Antibody variants against a bacterial nitroreductase family oxidoreductase

The target is a bacterial deazaflavin-dependent oxidoreductase of the nitroreductase family.

Target sequence: MESAVAERLARVARKSTCRLTHYGRKSGQAYEVTIWFLVDGDAVYLTTMNMQRQWTRNVQANSRVLLRVGGETFAGDVELVSAGAQMLHVVGLLRKKYWLARPYLWLKGKPDGAFRVRVRPSSA

Starting antibody Fv, numbered sequentially along each chain: VH: EVQLVESGGGLVQPGGSLRLSCATSGFTFSDYFMSWVRQPPGKALEWLGFITTKKRGYTTEYSASVKGRFSISRDNSQSILYLQMNTLRAEDSATYYCARIDRDSVALGYWGQGTSVTVSS VL: DIVMTQSPSSLAVSAGEKVTMSCKSSQSLPPSEDYPNLFAWYQQKPGQSPKLLIYWASTRQSGVPDRFTGSGSGTDFTLTINGVQAEDLAVYYCKQVSLPSTFGGGTKLELK

Computed backbone of the complex, before any changes:
């Protein structure tokens, strides 16, 4: 249920980083990176200043991910942020949460790319 | 060759005002964020604030120590950065530097030689 | 309030020696695969303006000799000069690129 997901995400939204599990395109091997994340209701946004990262290429080929944050694990599927209005919204969230980086974020204008993670409801 | 030259420093009484200028050359001034930094005699560097470009809305940010009293502006047609200092206090006595924020590093990559401001009665 | 604490406040060494100086911040940007560590080192020689040495904690600015290396992450950062030369006589400042922004108090390098 979306409201239950949103409640779980709200409890960890202020954590600084998450551990993202992404899967290799051929091998299916799990890899993990520490990245910034943004909670917006029942969704999570991930951003990058370099769309040539291993994780960004992997999630575009294999959308399944795990997010670990604050003792919680979230399973979800990634989709590329392609709409300009959606990107502007992501930039606003990014600047609000990671305010210490505002001079850098203002200089760059927007990240090189962003993804929306559709978090699956947990099953009992 | 990137050059930054500050001017307009001098002696001023407490409560007074002063405007500093930073004349720039050797780069496309309008494309760069610019910053002011000061250094009281024998003391550490103190960041004062910065100003963005037209593309970013000419947004400014200031340190708490000068917010409300100092104002950064720019004239892109003349390639000049300004610092307007109002309600000056003795603790504002310092050498004032202008600096360019480099697009790659986001750090203060080029600095002027500084202009001296002394606030005393 | 972000406080940058540099140590030592001064040190004296002979030419050719290795020196290490420290900078600690009260807050830091969270580490991330995709975002740079917004931390810089500056050199100010006597009677001169400051000069950028290191950005992103460990990347040398163009024209900076290889003997200067920066390291660290989170709240703990180090500048190392491997084989100090006479021209390195200066005060070294750290600064994180953030709001609010502050410089450290400086480390003065003196040559014997």
């Amino acid at each position: 249920m979306e409201s239950a997901v949103a409640e779980r995400l709200a409890r960890v939204a202020r954590k600084s980083t998450c551990r993202l599990t992404h899967y290799g395109r051929k091998s299916g091997q799990a890899y993990e990176v520490t990245i910034w994340f943004l909670v917006d209701g029942d969704a999570v946004y991930l951003t990058t200043m370099n769309m040539q990262r291993q994780w960004t290429r992997n999630v575009q080929a294999n959308s399944r991910v795990l997010l670990r944050v604050g003792g919680e694990t979230f399973a979800g599927d990634v989709e590329l942020v392609s709409a300009g209005a959606q990107m502007l919204h992501v930039v606003g969230l990014l600047r609000k949460k990671y305010w210490l980086a505002r001079p850098y974020l203002w200089l760059k204008g927007k990240p090189d790319g962003a993804f929306r993670v559709r978090v699956r409801p947990s099953s009992a | 060759e990137v050059q930054l030259v500050e001017s307009g420093g001098g002696l001023v009484q407490p409560g007074g005002s002063l405007r500093l200028s930073c004349a720039t050359s050797g780069f496309t001034f309008s494309d760069y964020f610019m910053s002011w930094v000061r250094q009281p005699p024998g003391k550490a560097l103190e960041w004062l604030g910065f100003i963005t470009t037209k593309k970013r809305g000419y947004t400014t940010e200031y340190s708490a120590s000068v917010k409300g009293r100092f104002s950064i502006s720019r004239d892109n047609s003349q390639s000049i950065l300004y610092l307007q200092m109002n309600t000056l206090r003795a603790e504002d006595s310092a050498t004032y530097y202008c600096a360019r924020i480099d697009r790659d590093s986001v750090a203060l990559g080029y600095w002027g030689q500084g202009t001296s401001v002394t606030v005393s009665s | 309030d972000i406080v940058m604490t540099q140590s030592p406040s001064s040190l004296a060494v002979s030419a050719g020696e290795k020196v290490t100086m420290s900078c600690k911040s009260s807050q830091s940007l969270p580490p991330s695969e995709d975002y740079p560590n917004l931390f810089a080192w500056y050199q100010q020689k006597p009677g001169q303006s400051p000069k950028l040495l290191i950005y992103w904690a460990s990347t040398r600015q163009s024209g900076v000799p290889d003997r200067f290396t920066g390291s660290g992450s989170g709240t703990d950062f180090t500048l190392t000069i491997n084989g100090v030369q006479a021209e390195d006589l200066a005060v070294y400042y750290c600064k994180q690129v953030s709001l609010p922004s502050t410089f450290g108090g400086g480390t003065k390098l003196e040559l014997k």

All structures and binding outcomes here come from computation, and none has been measured.

1. Light-chain Ser98, in CDR-L3, rests against Leu100 in a loop of the target. Is the S98L variant predicted to bind better than the starting design, our first reference?

Prediction: Yes, better. The leucine reaches target Ala101 as well as Leu100, and a larger nonpolar side chain probably covers this greasy patch more fully. Contacts also change farther away: heavy-chain Glu61 gains a salt bridge with target Arg102, while heavy-chain Arg56 loses its hydrogen bonds to the target backbone. This variant becomes the reference.

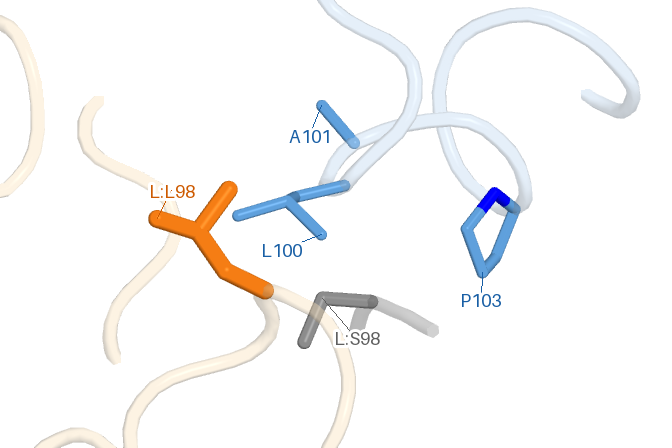
Light-chain S98L beside target Leu100, Ala101 and Pro103, with the old side chain in gray, the new one in orange and target residues in blue. The close-ups each come from a single predicted structure, whose polar contacts are dashed; only those that persist from model to model count as bonds in the text.

2. Light-chain Asp34, in CDR-L1, forms a salt bridge with target Arg53 and hydrogen bonds with Thr48 and Trp55. Light-chain Leu98 covers target Leu100 and Ala101, while light-chain Leu99 lies against target Arg102 and Pro103 and bonds backbone to backbone with Leu100. Is binding better after light-chain D34N/L98F/L99Y, or not?

Prediction: Not better; it is modelled as worse. Asn34 gives up the aspartate's partners and bonds instead to the backbone of target Trp36 and Thr47. Phe98 keeps only target Leu100, and Tyr99 merely grazes the surface. The missing charge and a poor fit of the bulky rings are both plausible causes, but this variant cannot separate them. The reference stays.

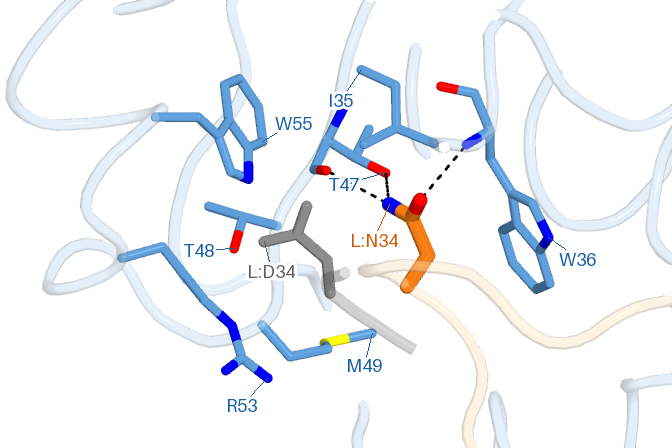
Light-chain D34N with target Trp36, Thr47, Thr48, Arg53, Trp55 and their neighbors.

3. Light-chain Leu38, in CDR-L1, touches target Ala101 and Tyr104. Suppose L38F were introduced. What would happen to binding?

Prediction: It would likely improve. Phenylalanine keeps both partners and adds target Trp36. Its broad ring seems to fill the space between the target's tryptophan and tyrosine better than leucine does. L38F is carried forward.

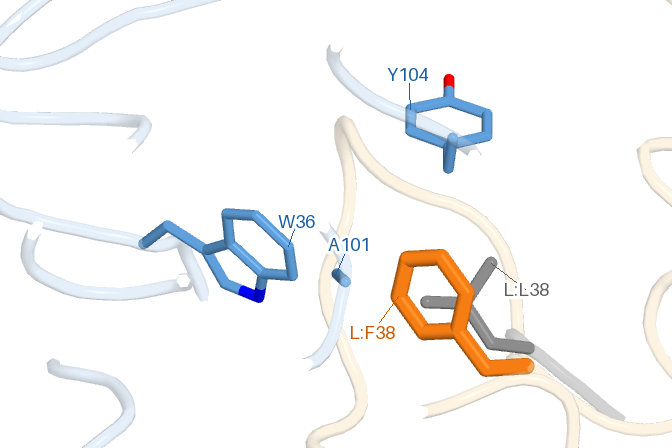
Light-chain L38F with target Trp36, Ala101 and Tyr104.

4. Heavy-chain Arg56, in CDR-H2, leans on target Trp106 and sits near the like charge of target Arg95. Light-chain Pro31 only brushes target Thr17, Thr34 and Trp36, and light-chain Leu99 still meets target Leu100, Arg102 and Pro103. What does heavy-chain R56Y with light-chain P31A/L99V do to affinity?

Prediction: It raises the computed affinity. Tyr56 lies against target Trp106 and hydrogen-bonds to its backbone, without the charge repulsion. Val99 preserves the leucine's contacts, and Ala31 remains peripheral. Nearby, light-chain Ser32 gains contact with target Thr34, and light-chain Asp34 bonds to the backbone of target Met49. Relief of the repulsion may help, as may a less constrained CDR-L1, but no mutation can be credited alone. All three enter the reference.

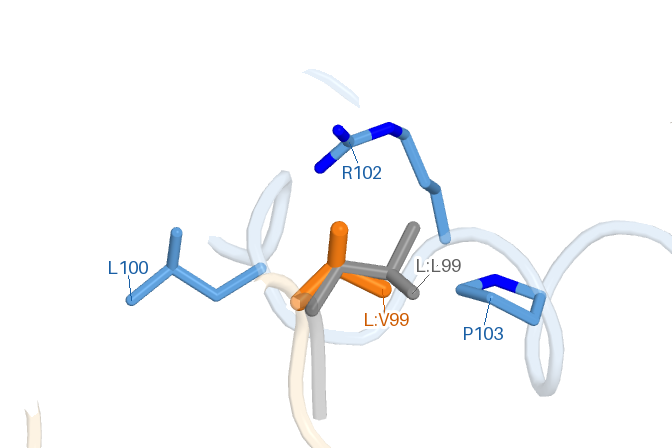
Light-chain L99V with target Leu100, Arg102 and Pro103.

5. Heavy-chain Thr59, in CDR-H2, hardly reaches target Trp106, and light-chain Ala31 skims target Thr17 and Thr34. Light-chain Glu33 contacts target Val33 and Trp55, and its backbone bonds to target Thr34 and Arg53. Does heavy-chain T59Y with light-chain A31H/E33Y lose or gain affinity relative to the reference?

Prediction: It loses affinity in the model. Tyr59 reaches target Trp99, Arg102 and Trp106 and hydrogen-bonds to the arginine, while His31 stays marginal. Tyr33 keeps the backbone pairing with target Thr34 but trades the bond to Arg53 for simple contact. Light-chain Ser32 and Asp34 lose their recent links to target Thr34 and Met49. A disturbed CDR-L1 may outweigh the added contacts, though the cause is not isolated. None of these mutations is kept.

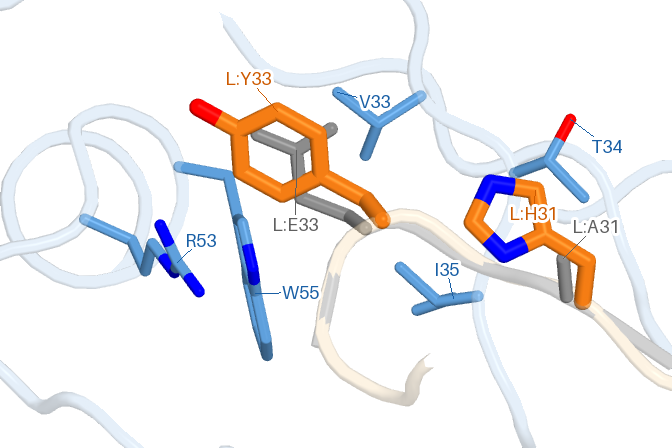
Light-chain A31H/E33Y with target Val33, Thr34, Ile35, Arg53 and Trp55.

6. Heavy-chain Phe50, in CDR-H2, rests on Pro103 in a target helix. Is the F50L variant predicted to be the better binder?

Prediction: No, it is predicted to be comparable. Leucine makes only faint contact with the proline, which suggests that the ring contributes little there. The reference keeps Phe50.

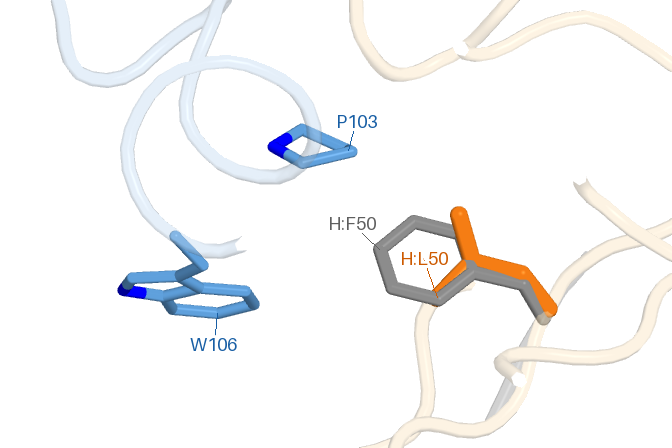
Heavy-chain F50L with target Pro103 and Trp106.

7. Light-chain Phe38 sits among target Trp36, Ala101 and Tyr104. Is binding better after F38D, or not?

Prediction: No, it is expected to be far worse. The complex cannot be modelled with confidence, so no new contacts can be described. A short, charged side chain presumably suits this nonpolar site poorly, since leucine serves here and phenylalanine does better still. Phe38 stays.

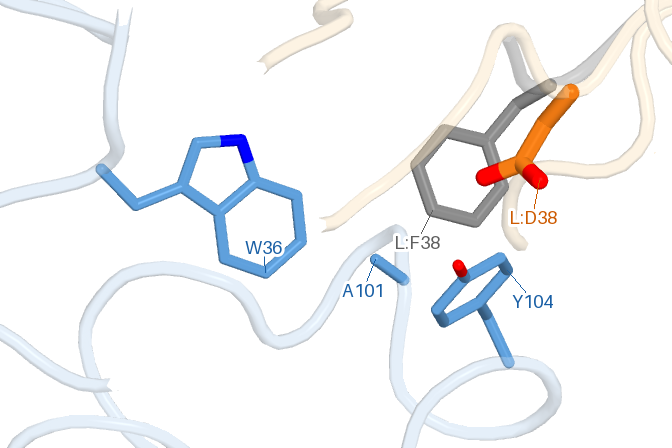
Light-chain F38D with target Trp36, Ala101 and Tyr104.

8. The backbone of light-chain Pro30 bonds to target Trp36. Light-chain Tyr35, also in CDR-L1, lies against target Trp36, Met49 and Tyr104 and hydrogen-bonds to Thr47, while light-chain Leu98 covers target Leu100 and Ala101. Suppose light-chain P30E/Y35E/L98G were introduced. What would happen to binding?

Prediction: It would probably weaken greatly. The antibody shifts on the target, and Glu30 and Gly98 make only glancing contact. Glu35 turns to target Thr48, Met49 and Arr53's polar surroundings, leaving both aromatic partners. Removing nonpolar bulk at several places likely undermines the fit, though each mutation's share is unknown. The reference is unchanged.

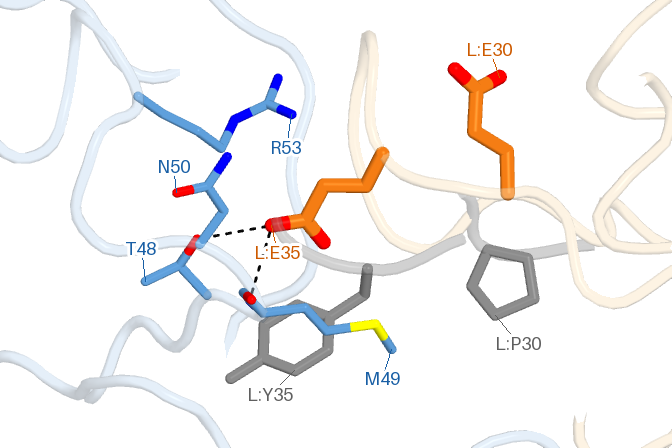
Light-chain P30E/Y35E with target Thr48, Met49, Asn50 and Arg53, the old binder laid onto the new pose.

9. Light-chain Tyr35 offers its ring to target Trp36, Met49 and Tyr104, and a hydrogen bond to Thr47. What does Y35T do to affinity?

Prediction: It lowers the predicted affinity. Threonine still touches target Trp36 and Tyr104 and hydrogen-bonds to the tryptophan, but it loses Met49 and Thr47. Light-chain Ser32 and Glu33 each give up an interaction too. The side chain is probably too short to span this site, and Tyr35 is retained.

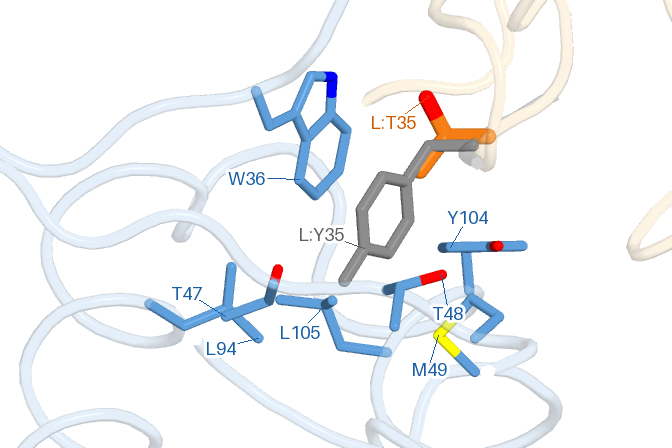
Light-chain Y35T with target Trp36, Thr47, Met49, Tyr104 and surrounding residues.

10. Heavy-chain Phe33, in CDR-H1, covers target Pro103, Trp106 and Leu107. In CDR-H3, heavy-chain Arg103 rests on target Leu107, which heavy-chain Ile101 just brushes. Does heavy-chain F33L/I101L/R103S lose or gain affinity?

Prediction: Neither, as the computed affinity is about the same. Both leucines touch target Pro103 and Leu107 only lightly, and the backbone of Ser103 bonds to target Lys108. That bond might offset the thinner packing, or these positions may simply tolerate such changes. The reference stands.

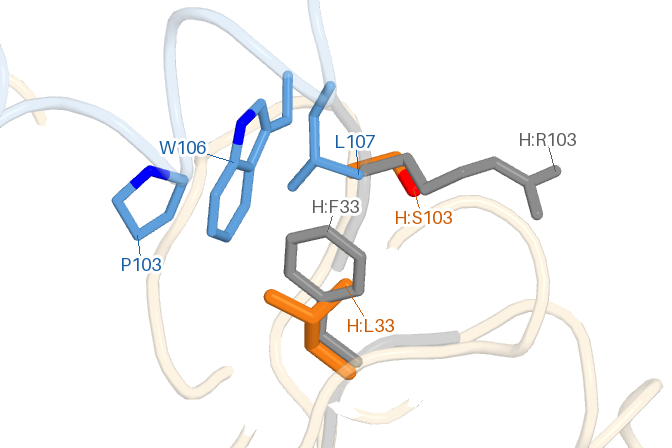
Heavy-chain F33L/R103S with target Pro103, Trp106 and Leu107.

11. Light-chain Tyr35 hydrogen-bonds to Thr47 on a target strand while nestling against target Trp36, Met49 and Tyr104. Is the Y35F variant predicted to be the better binder?

Prediction: No, it is predicted to be worse. Phenylalanine keeps the ring's contacts, and only the bond to target Thr47 disappears. This is good evidence that the hydroxyl itself matters in the model. The tyrosine stays.

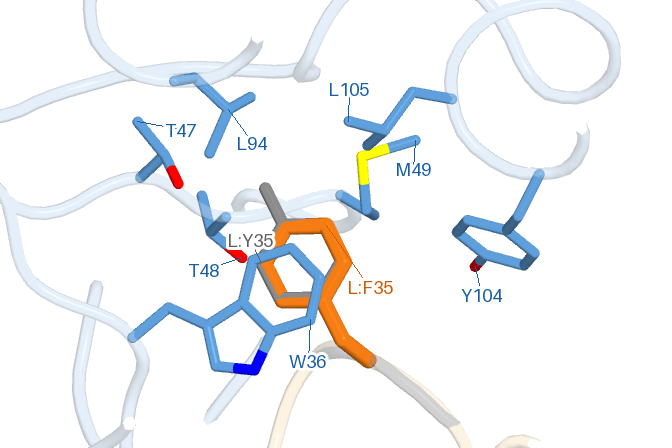
Light-chain Y35F with target Trp36, Thr47, Met49, Tyr104 and surrounding residues.

12. Heavy-chain Phe33 faces the helical patch of target Pro103, Trp106 and Leu107. Is binding better after F33H, or not?

Prediction: No, it is modelled as far worse. Histidine only grazes target Trp106. Heavy-chain Asp104 also loses its backbone bond to target Lys108, and light-chain Trp56 parts from target Tyr104. Leucine at this position also made little contact yet was tolerated alongside other mutations, so histidine's polarity may matter more than the lost packing. Phe33 is kept.

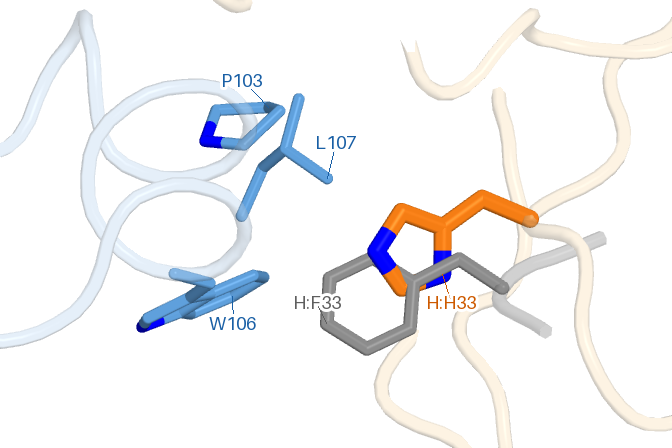
Heavy-chain F33H with target Pro103, Trp106 and Leu107.

13. Heavy-chain Thr59 sits just within reach of target Trp106. Suppose T59S were introduced. What would happen to binding?

Prediction: Probably little change at all. Serine is equally marginal, although heavy-chain Glu61 no longer lies snugly against target Arg102. The threonine's methyl group appears to do little at this edge of the interface. The reference keeps Thr59.

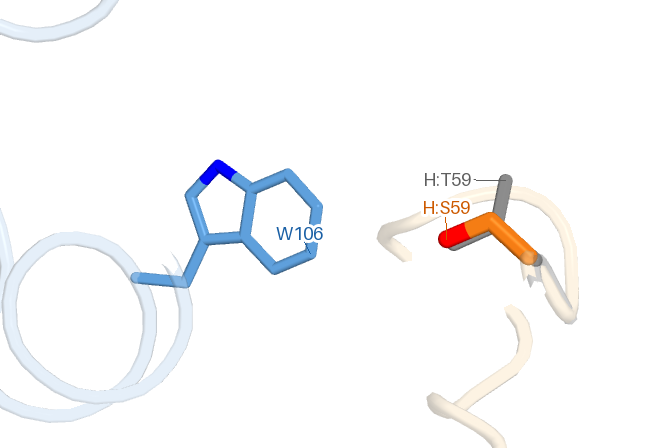
Heavy-chain T59S beside target Trp106.

14. Light-chain Tyr35 links target Trp36, Met49 and Tyr104 with its hydrogen-bond partner, target Thr47. What does Y35L do to affinity?

Prediction: It lowers the expected affinity sharply. Leucine keeps target Trp36 and Tyr104 but loses Met49 and Thr47. Its light-chain neighbors suffer too: Ser32 leaves target Thr34, and Glu33 and Asp34 lose hydrogen bonds to target Arg53 and Trp55, respectively. Phenylalanine retains the ring and threonine offers a hydrogen bond, whereas leucine has neither, which may explain its larger drop. The mutation is not kept.

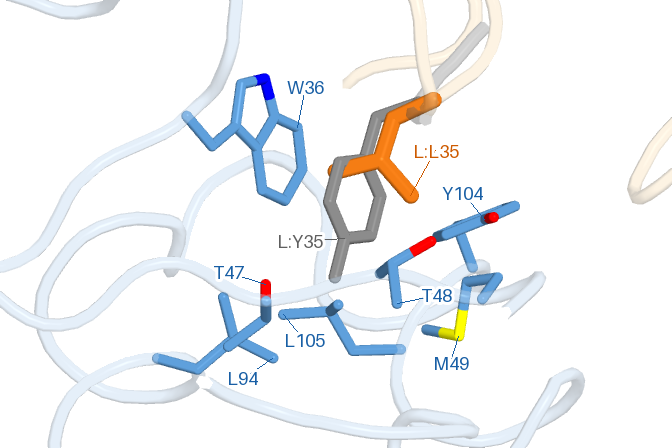
Light-chain Y35L with target Trp36, Thr47, Met49, Tyr104 and surrounding residues.

The best design is variant 4, carrying heavy-chain R56Y and light-chain P31A/L38F/S98L/L99V. It is predicted to bind far better than the starting design, and its interface is modelled with confidence.

Final sequence: VH: EVQLVESGGGLVQPGGSLRLSCATSGFTFSDYFMSWVRQPPGKALEWLGFITTKKYGYTTEYSASVKGRFSISRDNSQSILYLQMNTLRAEDSATYYCARIDRDSVALGYWGQGTSVTVSS VL: DIVMTQSPSSLAVSAGEKVTMSCKSSQSLPASEDYPNFFAWYQQKPGQSPKLLIYWASTRQSGVPDRFTGSGSGTDFTLTINGVQAEDLAVYYCKQVLVPSTFGGGTKLELK

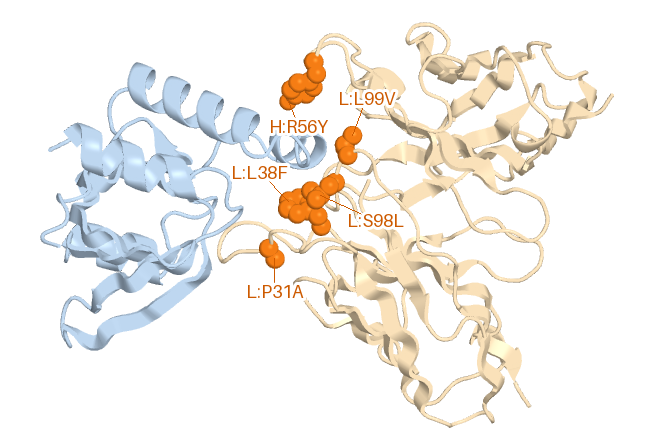
The whole final complex, with the target in pale blue, the binder in pale orange and side chains that differ from the start as orange spheres.

What does this target want from a binder? The predictions favor nonpolar cover for its aromatic and greasy surfaces, anchored by well-placed polar groups. Light-chain position 35 does best with tyrosine, whose ring meets target Trp36, Met49 and Tyr104 and whose hydroxyl reaches Thr47. Light-chain position 38 prefers phenylalanine between target Trp36 and Tyr104, and light-chain position 98 prefers leucine over target Leu100 and Ala101. Heavy-chain position 33 appears to need a nonpolar side chain against the target helix.

With less certainty, because they changed only in combination, the predictions favor light-chain Glu33 and Asp34 near target Arg53, a compact residue at light-chain position 99, and tyrosine at heavy-chain position 56 beside target Trp106. Heavy-chain positions 50 and 59 tolerate conservative changes. The predictions argue against replacing light-chain Tyr35, putting an acidic side chain at light-chain position 38 or histidine at heavy-chain position 33, and assuming that added contacts alone make a better design.